# Mutating a nanobody against a DUF1657 domain-containing protein

The target was a DUF1657 domain-containing protein from Bacillales.

Target sequence: MTVANQVKEALGTLISAQASLEQFTQKAQNEKTKQIYSNAAAEIKDIIVHLDNRLTTIEQEEPQYRNLEH

Starting nanobody, numbered sequentially along the chain: QVQLVESGGGLVQAGGSLRLSCTASGYTSDINIMAWYRQAPGKERELVAAIDIRGTTNYADSVKGRFTISRDNTKNTVSLQMDSLKPEDTAVYYCNAKVISLELRKRLDFWGQGTQVTVSS

A model of the two together, with the target as the first chain:
Amino acid sequence: MTVANQVKEALGTLISAQASLEQFTQKAQNEKTKQIYSNAAAEIKDIIVHLDNRLTTIEQEEPQYRNLEH
Amino acid sequence: QVQLVESGGGLVQAGGSLRLSCTASGYTSDINIMAWYRQAPGKERELVAAIDIRGTTNYADSVKGRFTISRDNTKNTVSLQMDSLKPEDTAVYYCNAKVISLELRKRLDFWGQGTQVTVSS
Repeated sequence: MTVANQVKEALGTLISAQASLEQFTQKAQNEKTKQIYSNAAAEIKDIIVHLDNRLTTIEQEEPQYRNLEH
Repeated sequence: QVQLVESGGGLVQAGGSLRLSCTASGYTSDINIMAWYRQAPGKERELVAAIDIRGTTNYADSVKGRFTISRDNTKNTVSLQMDSLKPEDTAVYYCNAKVISLELRKRLDFWGQGTQVTVSS
């Protein structure tokens, strides 16, 4: 498994977690609980932004994308 | 979905300048990265420049100091100012948007149709 594919898998997991936390924020009735979920979602969003930047450069560097097989 | 419309390509003499522009429409709120790629005949597509929602930029070594990427998040427009152009910069330039979709729970790529840049000696 390439480094790019590993990062893509991690991104997919993190995106799903952010989506869940934002849904939990919408459903929560307790204000402290809303704040916990909202803060966690924001922290994950920051990580996603950084990994997406990294993936963009990794995808350019990996040899298999130089051979357009499909 | 996201649609990307490019403009600004053309023919220019070596040492000249061009400015490419690309505007995104559709579901644009989730665009994280906008980028320019290029592909010359007989070569693989390569990243030229990228800029994320926060303004963090990346450039290919071959264009650093000559090209400047910029982004207007309110208009969802990305521009590439290309100065000191060389014949080696001749390529089709593609606009790209990388979207983080919470609704689909995945990362998506969208591409424009490309615009030709030709740099003559």

All structures and binding outcomes described here were computed predictions, and none was measured experimentally.

## Mutant 1: I53L, N58Q

In the I53L/N58Q mutant, predicted binding was stronger than in the starting nanobody. In CDR2, N58 had rested against target T57, whereas the longer glutamine hydrogen-bonded to it and to the backbone of target N53. Binder residue 53 made no lasting contact either way, so glutamine's reach was the likelier, though unproven, explanation. This mutant became the template for further mutations.

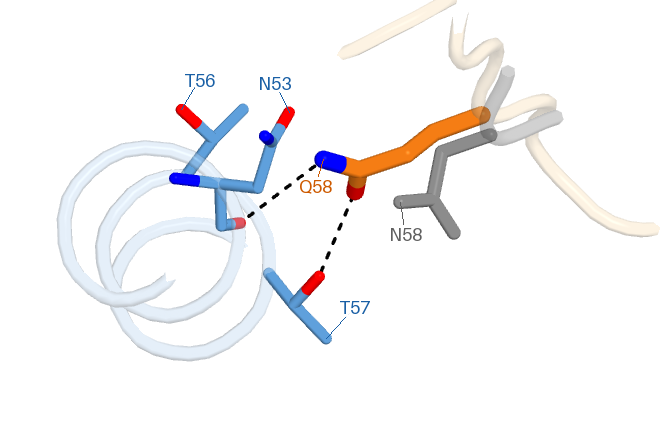
N58Q beside target N53, T56 and T57, with the old side chain gray, the new one orange and target residues blue. Only one of the repeated predictions is pictured each time, with dashes for its possible hydrogen bonds; the text goes by what most predictions agree on, which may be fewer bonds.

## Mutant 2: N32D, A50L, R54F, R105K

With N32D, A50L, R54F and R105K, the binder was predicted to bind less tightly. Binder D32 paired with target K45 but approached the like charge of target D52. Binder L50 met target T56, while F54 lost the salt bridge to target D46. Lysine at 105 gave up arginine's hydrogen bonds to target S16, S20 and Q23. The polar penalties probably outweighed the gains, and the template was kept.

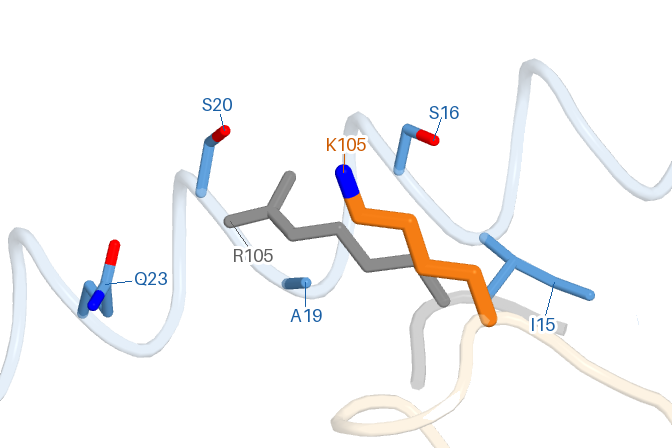
R105K near target S16, A19, S20 and Q23.

## Mutant 3: I33T, R54Y, Q58N, L102A

With I33T, R54Y, Q58N and L102A introduced, computed affinity fell sharply. Binder residue 33 traded packing against target D52 and N53 for a hydrogen bond to the former. The binder also lost its salt bridge to target D46 and its hydrogen bond to target T57. Leucine at 102 had covered target Q18, A19 and E22, but alanine reached only A19.

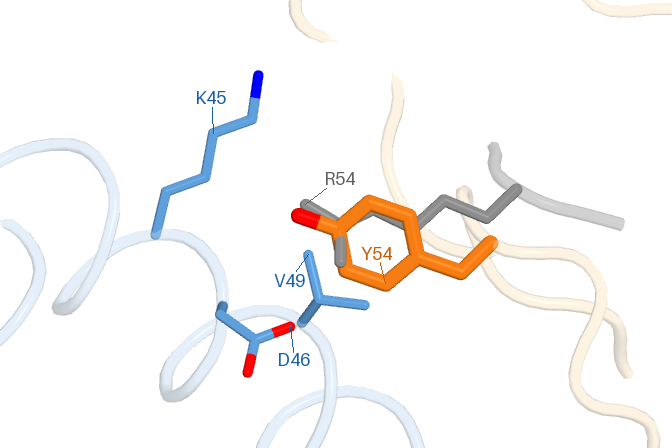
R54Y beside target K45, D46 and V49.

## Mutant 4: I33V, Q58N, I100E, R107A

According to the structural model, I33V, Q58N, I100E and R107A greatly decreased binding. In the template's CDR3, I100 lay against target I15 and I48, and R107 formed a salt bridge with target D52. The mutant docked differently, with residues 100 and 107 both beside target V49. Placing a charge on a hydrophobic patch while removing a charge pair may have undone the original fit.

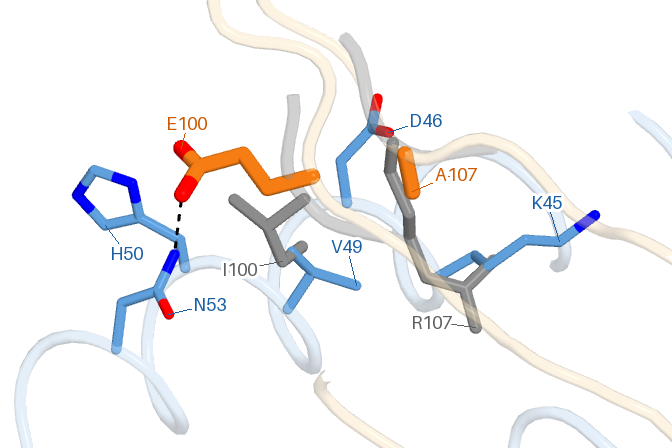
R107A and I100E near target D46, V49 and N53, with the old binder laid onto the new pose.

## Mutant 5: D30Y, K106L

With D30Y and K106L made, recognition of the target was expected to continue essentially unaltered. Unlike aspartate, binder Y30 hydrogen-bonded to target Q18 and leaned on target Q18 and K45. Residue 106 still only grazed target I15. Binder L47 and K98 stopped packing against target T56, perhaps offsetting the gain. The template was retained.

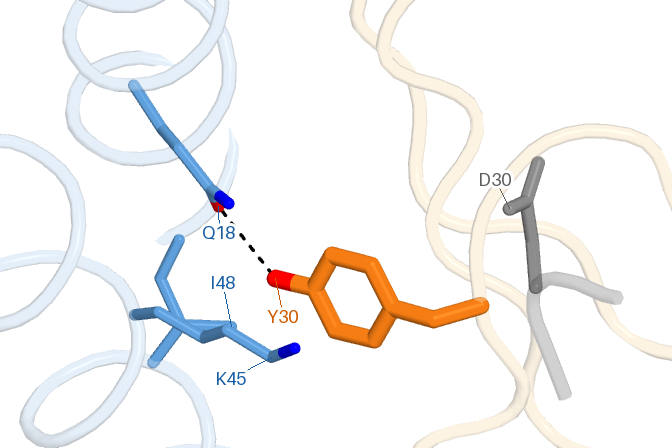
D30Y beside target Q18, K45 and I48.

## Mutant 6: I33T, D52N, Q58N

The modelled complex bearing I33T, D52N and Q58N was likely looser than the template's. Binder T33 again exchanged packing for a hydrogen bond to target D52. Binder N52 touched target V49 and N53 but lost aspartate's hydrogen bond to the latter, and N58 no longer reached target T57. Any of these losses could have contributed.

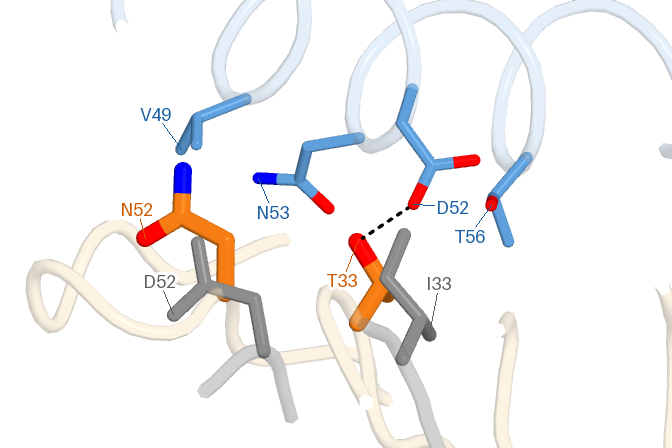
I33T and D52N facing target V49, D52, N53 and T56.

## Mutant 7: D30Y, K98N

In the D30Y/K98N mutant, predicted binding was far weaker than in the template, and no reliable pose emerged. Since mutant 5 had tolerated D30Y, suspicion fell on K98N. Yet that mutant had also lost the packing of binder K98 against target T56, so this contact alone did not explain the drop.

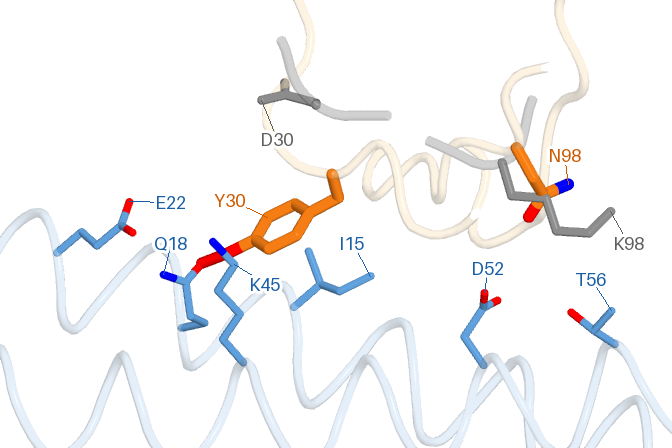
D30Y and K98N with target Q18, K45, D52 and T56.

## Mutant 8: L102S, R107G

With L102S and R107G, the modelled binder appeared to bind far less tightly and could not be placed with confidence. Serine offered little to replace leucine's packing around target A19. Glycine removed the side chain that had paired with target D52 and touched target L55, and may also have loosened CDR3.

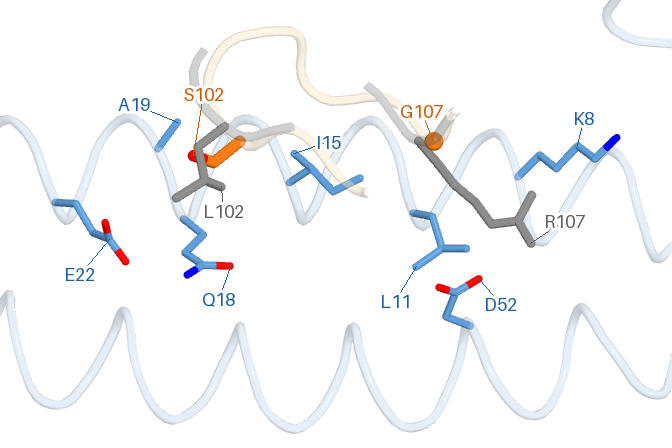
R107G and L102S, laid onto the template's pose, near target Q18, A19, E22 and D52.

## Mutant 9: N32I, I100R, S101D, R105K

After N32I, I100R, S101D and R105K were introduced, predicted affinity dropped steeply, leaving the pose uncertain. In the template, binder N32 hydrogen-bonded to target D52, I100 and S101 lay near target I15, and R105 bonded to target S16, S20 and Q23. Lost hydrogen bonds and new charges beside a hydrophobic residue were both plausible causes.

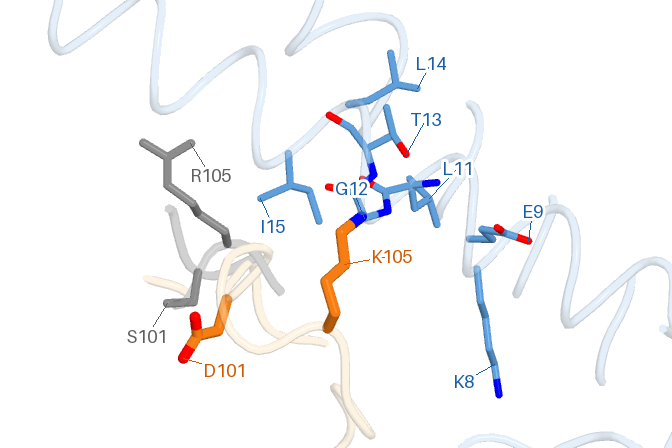
R105K and S101D, laid onto the template's pose, with target L11, G12 and I15.

## Mutant 10: D30Y, R54N, K98N

The model indicated that D30Y, R54N and K98N greatly reduced binding, with no dependable pose. Asparagine could not keep the salt bridge from binder R54 to target D46, but mutant 7 had fared similarly without R54N. K98N remained the main suspect.

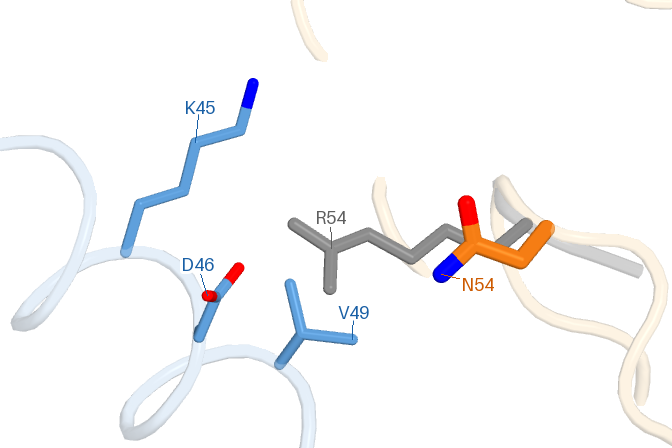
R54N, laid onto the template's pose, beside target K45, D46 and V49.

## Mutant 11: N32P, I100L

Once N32P and I100L were made, recognition was expected to deteriorate severely, and the binder's placement was unresolved. Proline lacked the amide that had bonded to target D52 and may have distorted CDR1. Leucine stayed hydrophobic but changed the shape offered to target I15 and I48. Their effects could not be separated.

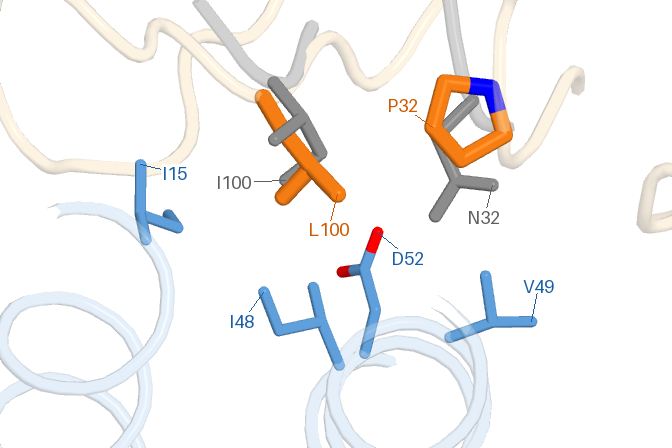
I100L and N32P near target I15, I48, V49 and D52.

## Mutant 12: R54T, S101Y, R107P

The complex carrying R54T, S101Y and R107P was predicted to be far looser than the template's, with no trustworthy geometry. The replaced arginines had paired with target D46 and D52, and a bulky tyrosine now stood where serine had only brushed target I15. Proline may also have strained CDR3.

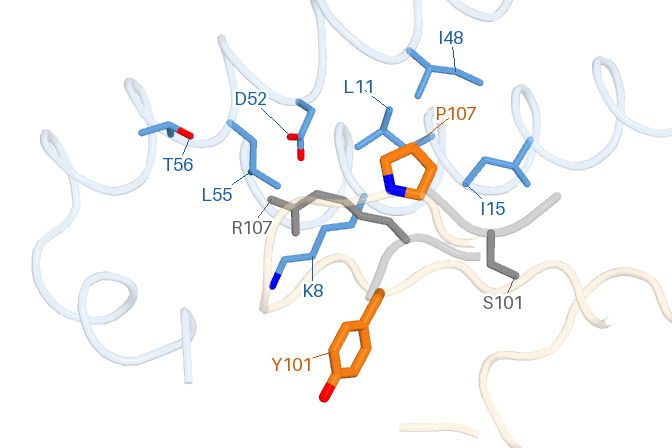
R107P and S101Y near target I15, D52 and L55.

## Mutant 13: I33P, R54G, R105W

In the I33P/R54G/R105W mutant, computed binding was much weaker, and no convincing pose was found. Tryptophan probably could not reproduce arginine's hydrogen bonds to target S16, S20 and Q23. Proline and glycine replaced residues touching target N53 and D46, respectively, and may have reshaped their loops.

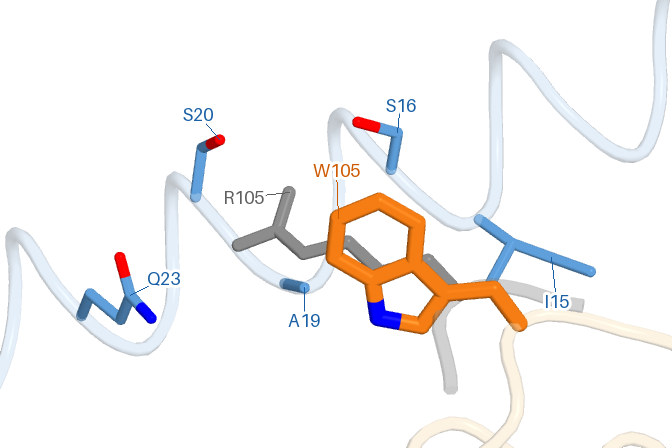
R105W beside target S16, A19, S20 and Q23.

## Mutant 14: I33Y, L102K

With I33Y and L102K, the binder was predicted to hold the target far less tightly, in no well-defined orientation. Tyrosine may have been too large for isoleucine's place against target D52 and N53. Lysine might have paired with target E22, but it also replaced a hydrophobic contact with target A19.

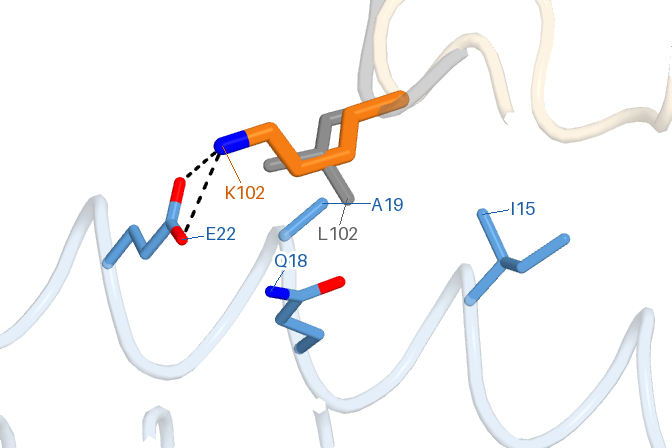
L102K near target Q18, A19 and E22.

## Mutant 15: I33V, R54P, R105F, K106L

On introduction of I33V, R54P, R105F and K106L, modelled affinity fell heavily, and the pose became unreliable. Phenylalanine's ring could make none of arginine's hydrogen bonds around target S20. Valine offered less bulk against target N53, and proline removed the charge facing target D46. K106L had been tolerated in mutant 5.

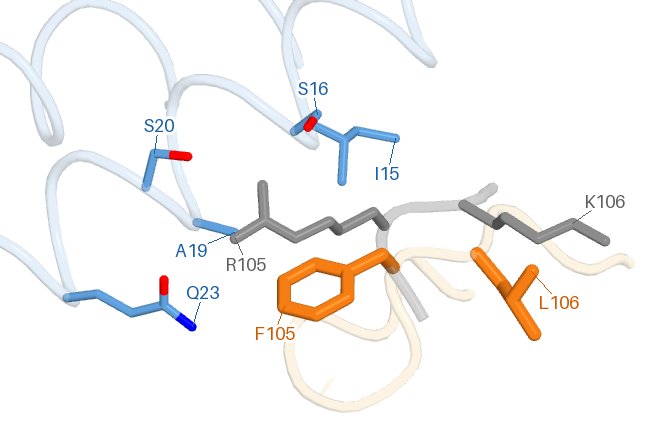
R105F and K106L, laid onto the template's pose, near target I15, S16, S20 and Q23.

## Mutant 16: D30Y, R54N, L108F

According to the model, D30Y, R54N and L108F increased binding. Binder Y30 again engaged target Q18 and K45. Binder N54 gave up the salt bridge to target D46, while binder N32, D52 and L53 closed against target V49. Residue 108 had no persistent contact before or after. The same tyrosine contacts had brought no net gain in mutant 5, so no single mutation could be credited. This mutant became the template.

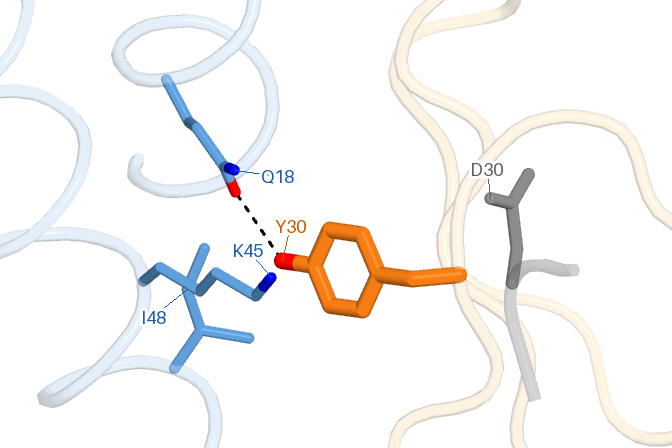
D30Y with target Q18, K45 and I48.

## Mutant 17: S29D, N32T, L53I, T57P

With S29D, N32T, L53I and T57P made, recognition was expected to improve. Binder T32 kept the hydrogen bond to target D52 and packed against that residue instead of target V49. The restored binder I53 touched target V49 as leucine had. Binder residues 29 and 57 made no stable contact, so the contacts explained little, although proline may have stiffened CDR2. All four mutations were carried forward.

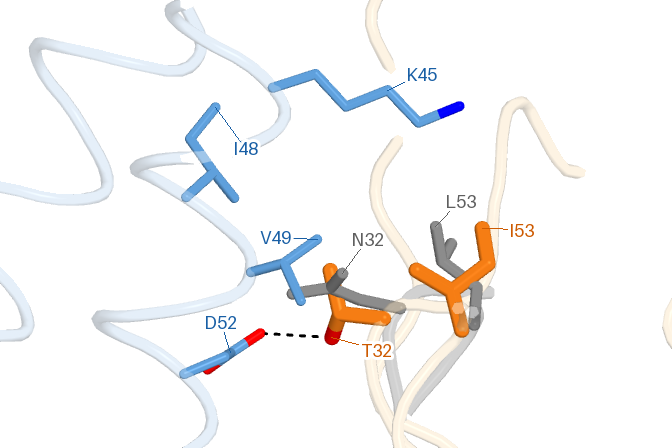
N32T and L53I near target I48, V49 and D52.

## Mutant 18: Y30E, T32S

The predicted complex bearing Y30E and T32S was much looser than the new template's. Binder E30 gained a salt bridge to target K45 but lost tyrosine's contacts with target Q18. Binder S32 kept the hydrogen bond to target D52 without threonine's packing. The charge pair apparently could not make up for the lost contacts.

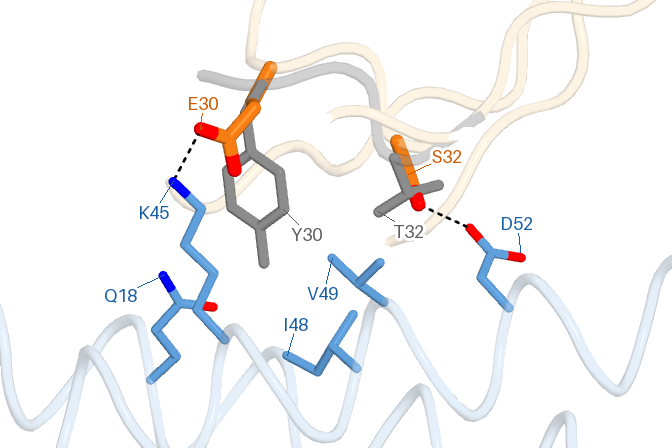
Y30E and T32S beside target Q18, K45 and D52.

## What the predictions favored

The best design was mutant 17, with a confidently modelled interface and far better predicted binding than the start. It carried S29D, D30Y, N32T, R54N, T57P, N58Q and L108F.

Final sequence: QVQLVESGGGLVQAGGSLRLSCTASGYTDYITIMAWYRQAPGKERELVAAIDINGTPQYADSVKGRFTISRDNTKNTVSLQMDSLKPEDTAVYYCNAKVISLELRKRFDFWGQGTQVTVSS

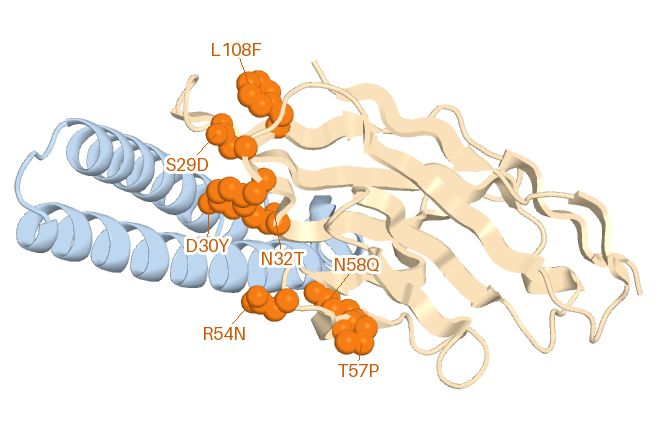
The final complex, with the target pale blue, the binder pale orange and side chains differing from the start as orange spheres.

Because mutations always came in groups, individual preferences remained inferences. In CDR3, the predictions favored aliphatic I100 and L102 against target I15 and A19. They also favored arginines at 105, for hydrogen bonds to target S16, S20 and Q23, and at 107, for a salt bridge to target D52.

In CDR1, they favored side chains that packed closely: aromatic Y30 across target Q18 and K45, hydrogen-bonding T32 on target D52, and aliphatic I33 beside it. In CDR2, they favored binder I53 on target V49, binder D52 bonding to target N53, and Q58 reaching target N53 and T57. Framework E44 and L47 met target R66 and Q60 but were never varied.

The salt bridge to target D46 appeared dispensable. The predictions disfavored combinations that replaced binder I33, K98, R105 or R107, put charge at 100 or 102, shortened Q58 or L102, or placed proline at a contacting position.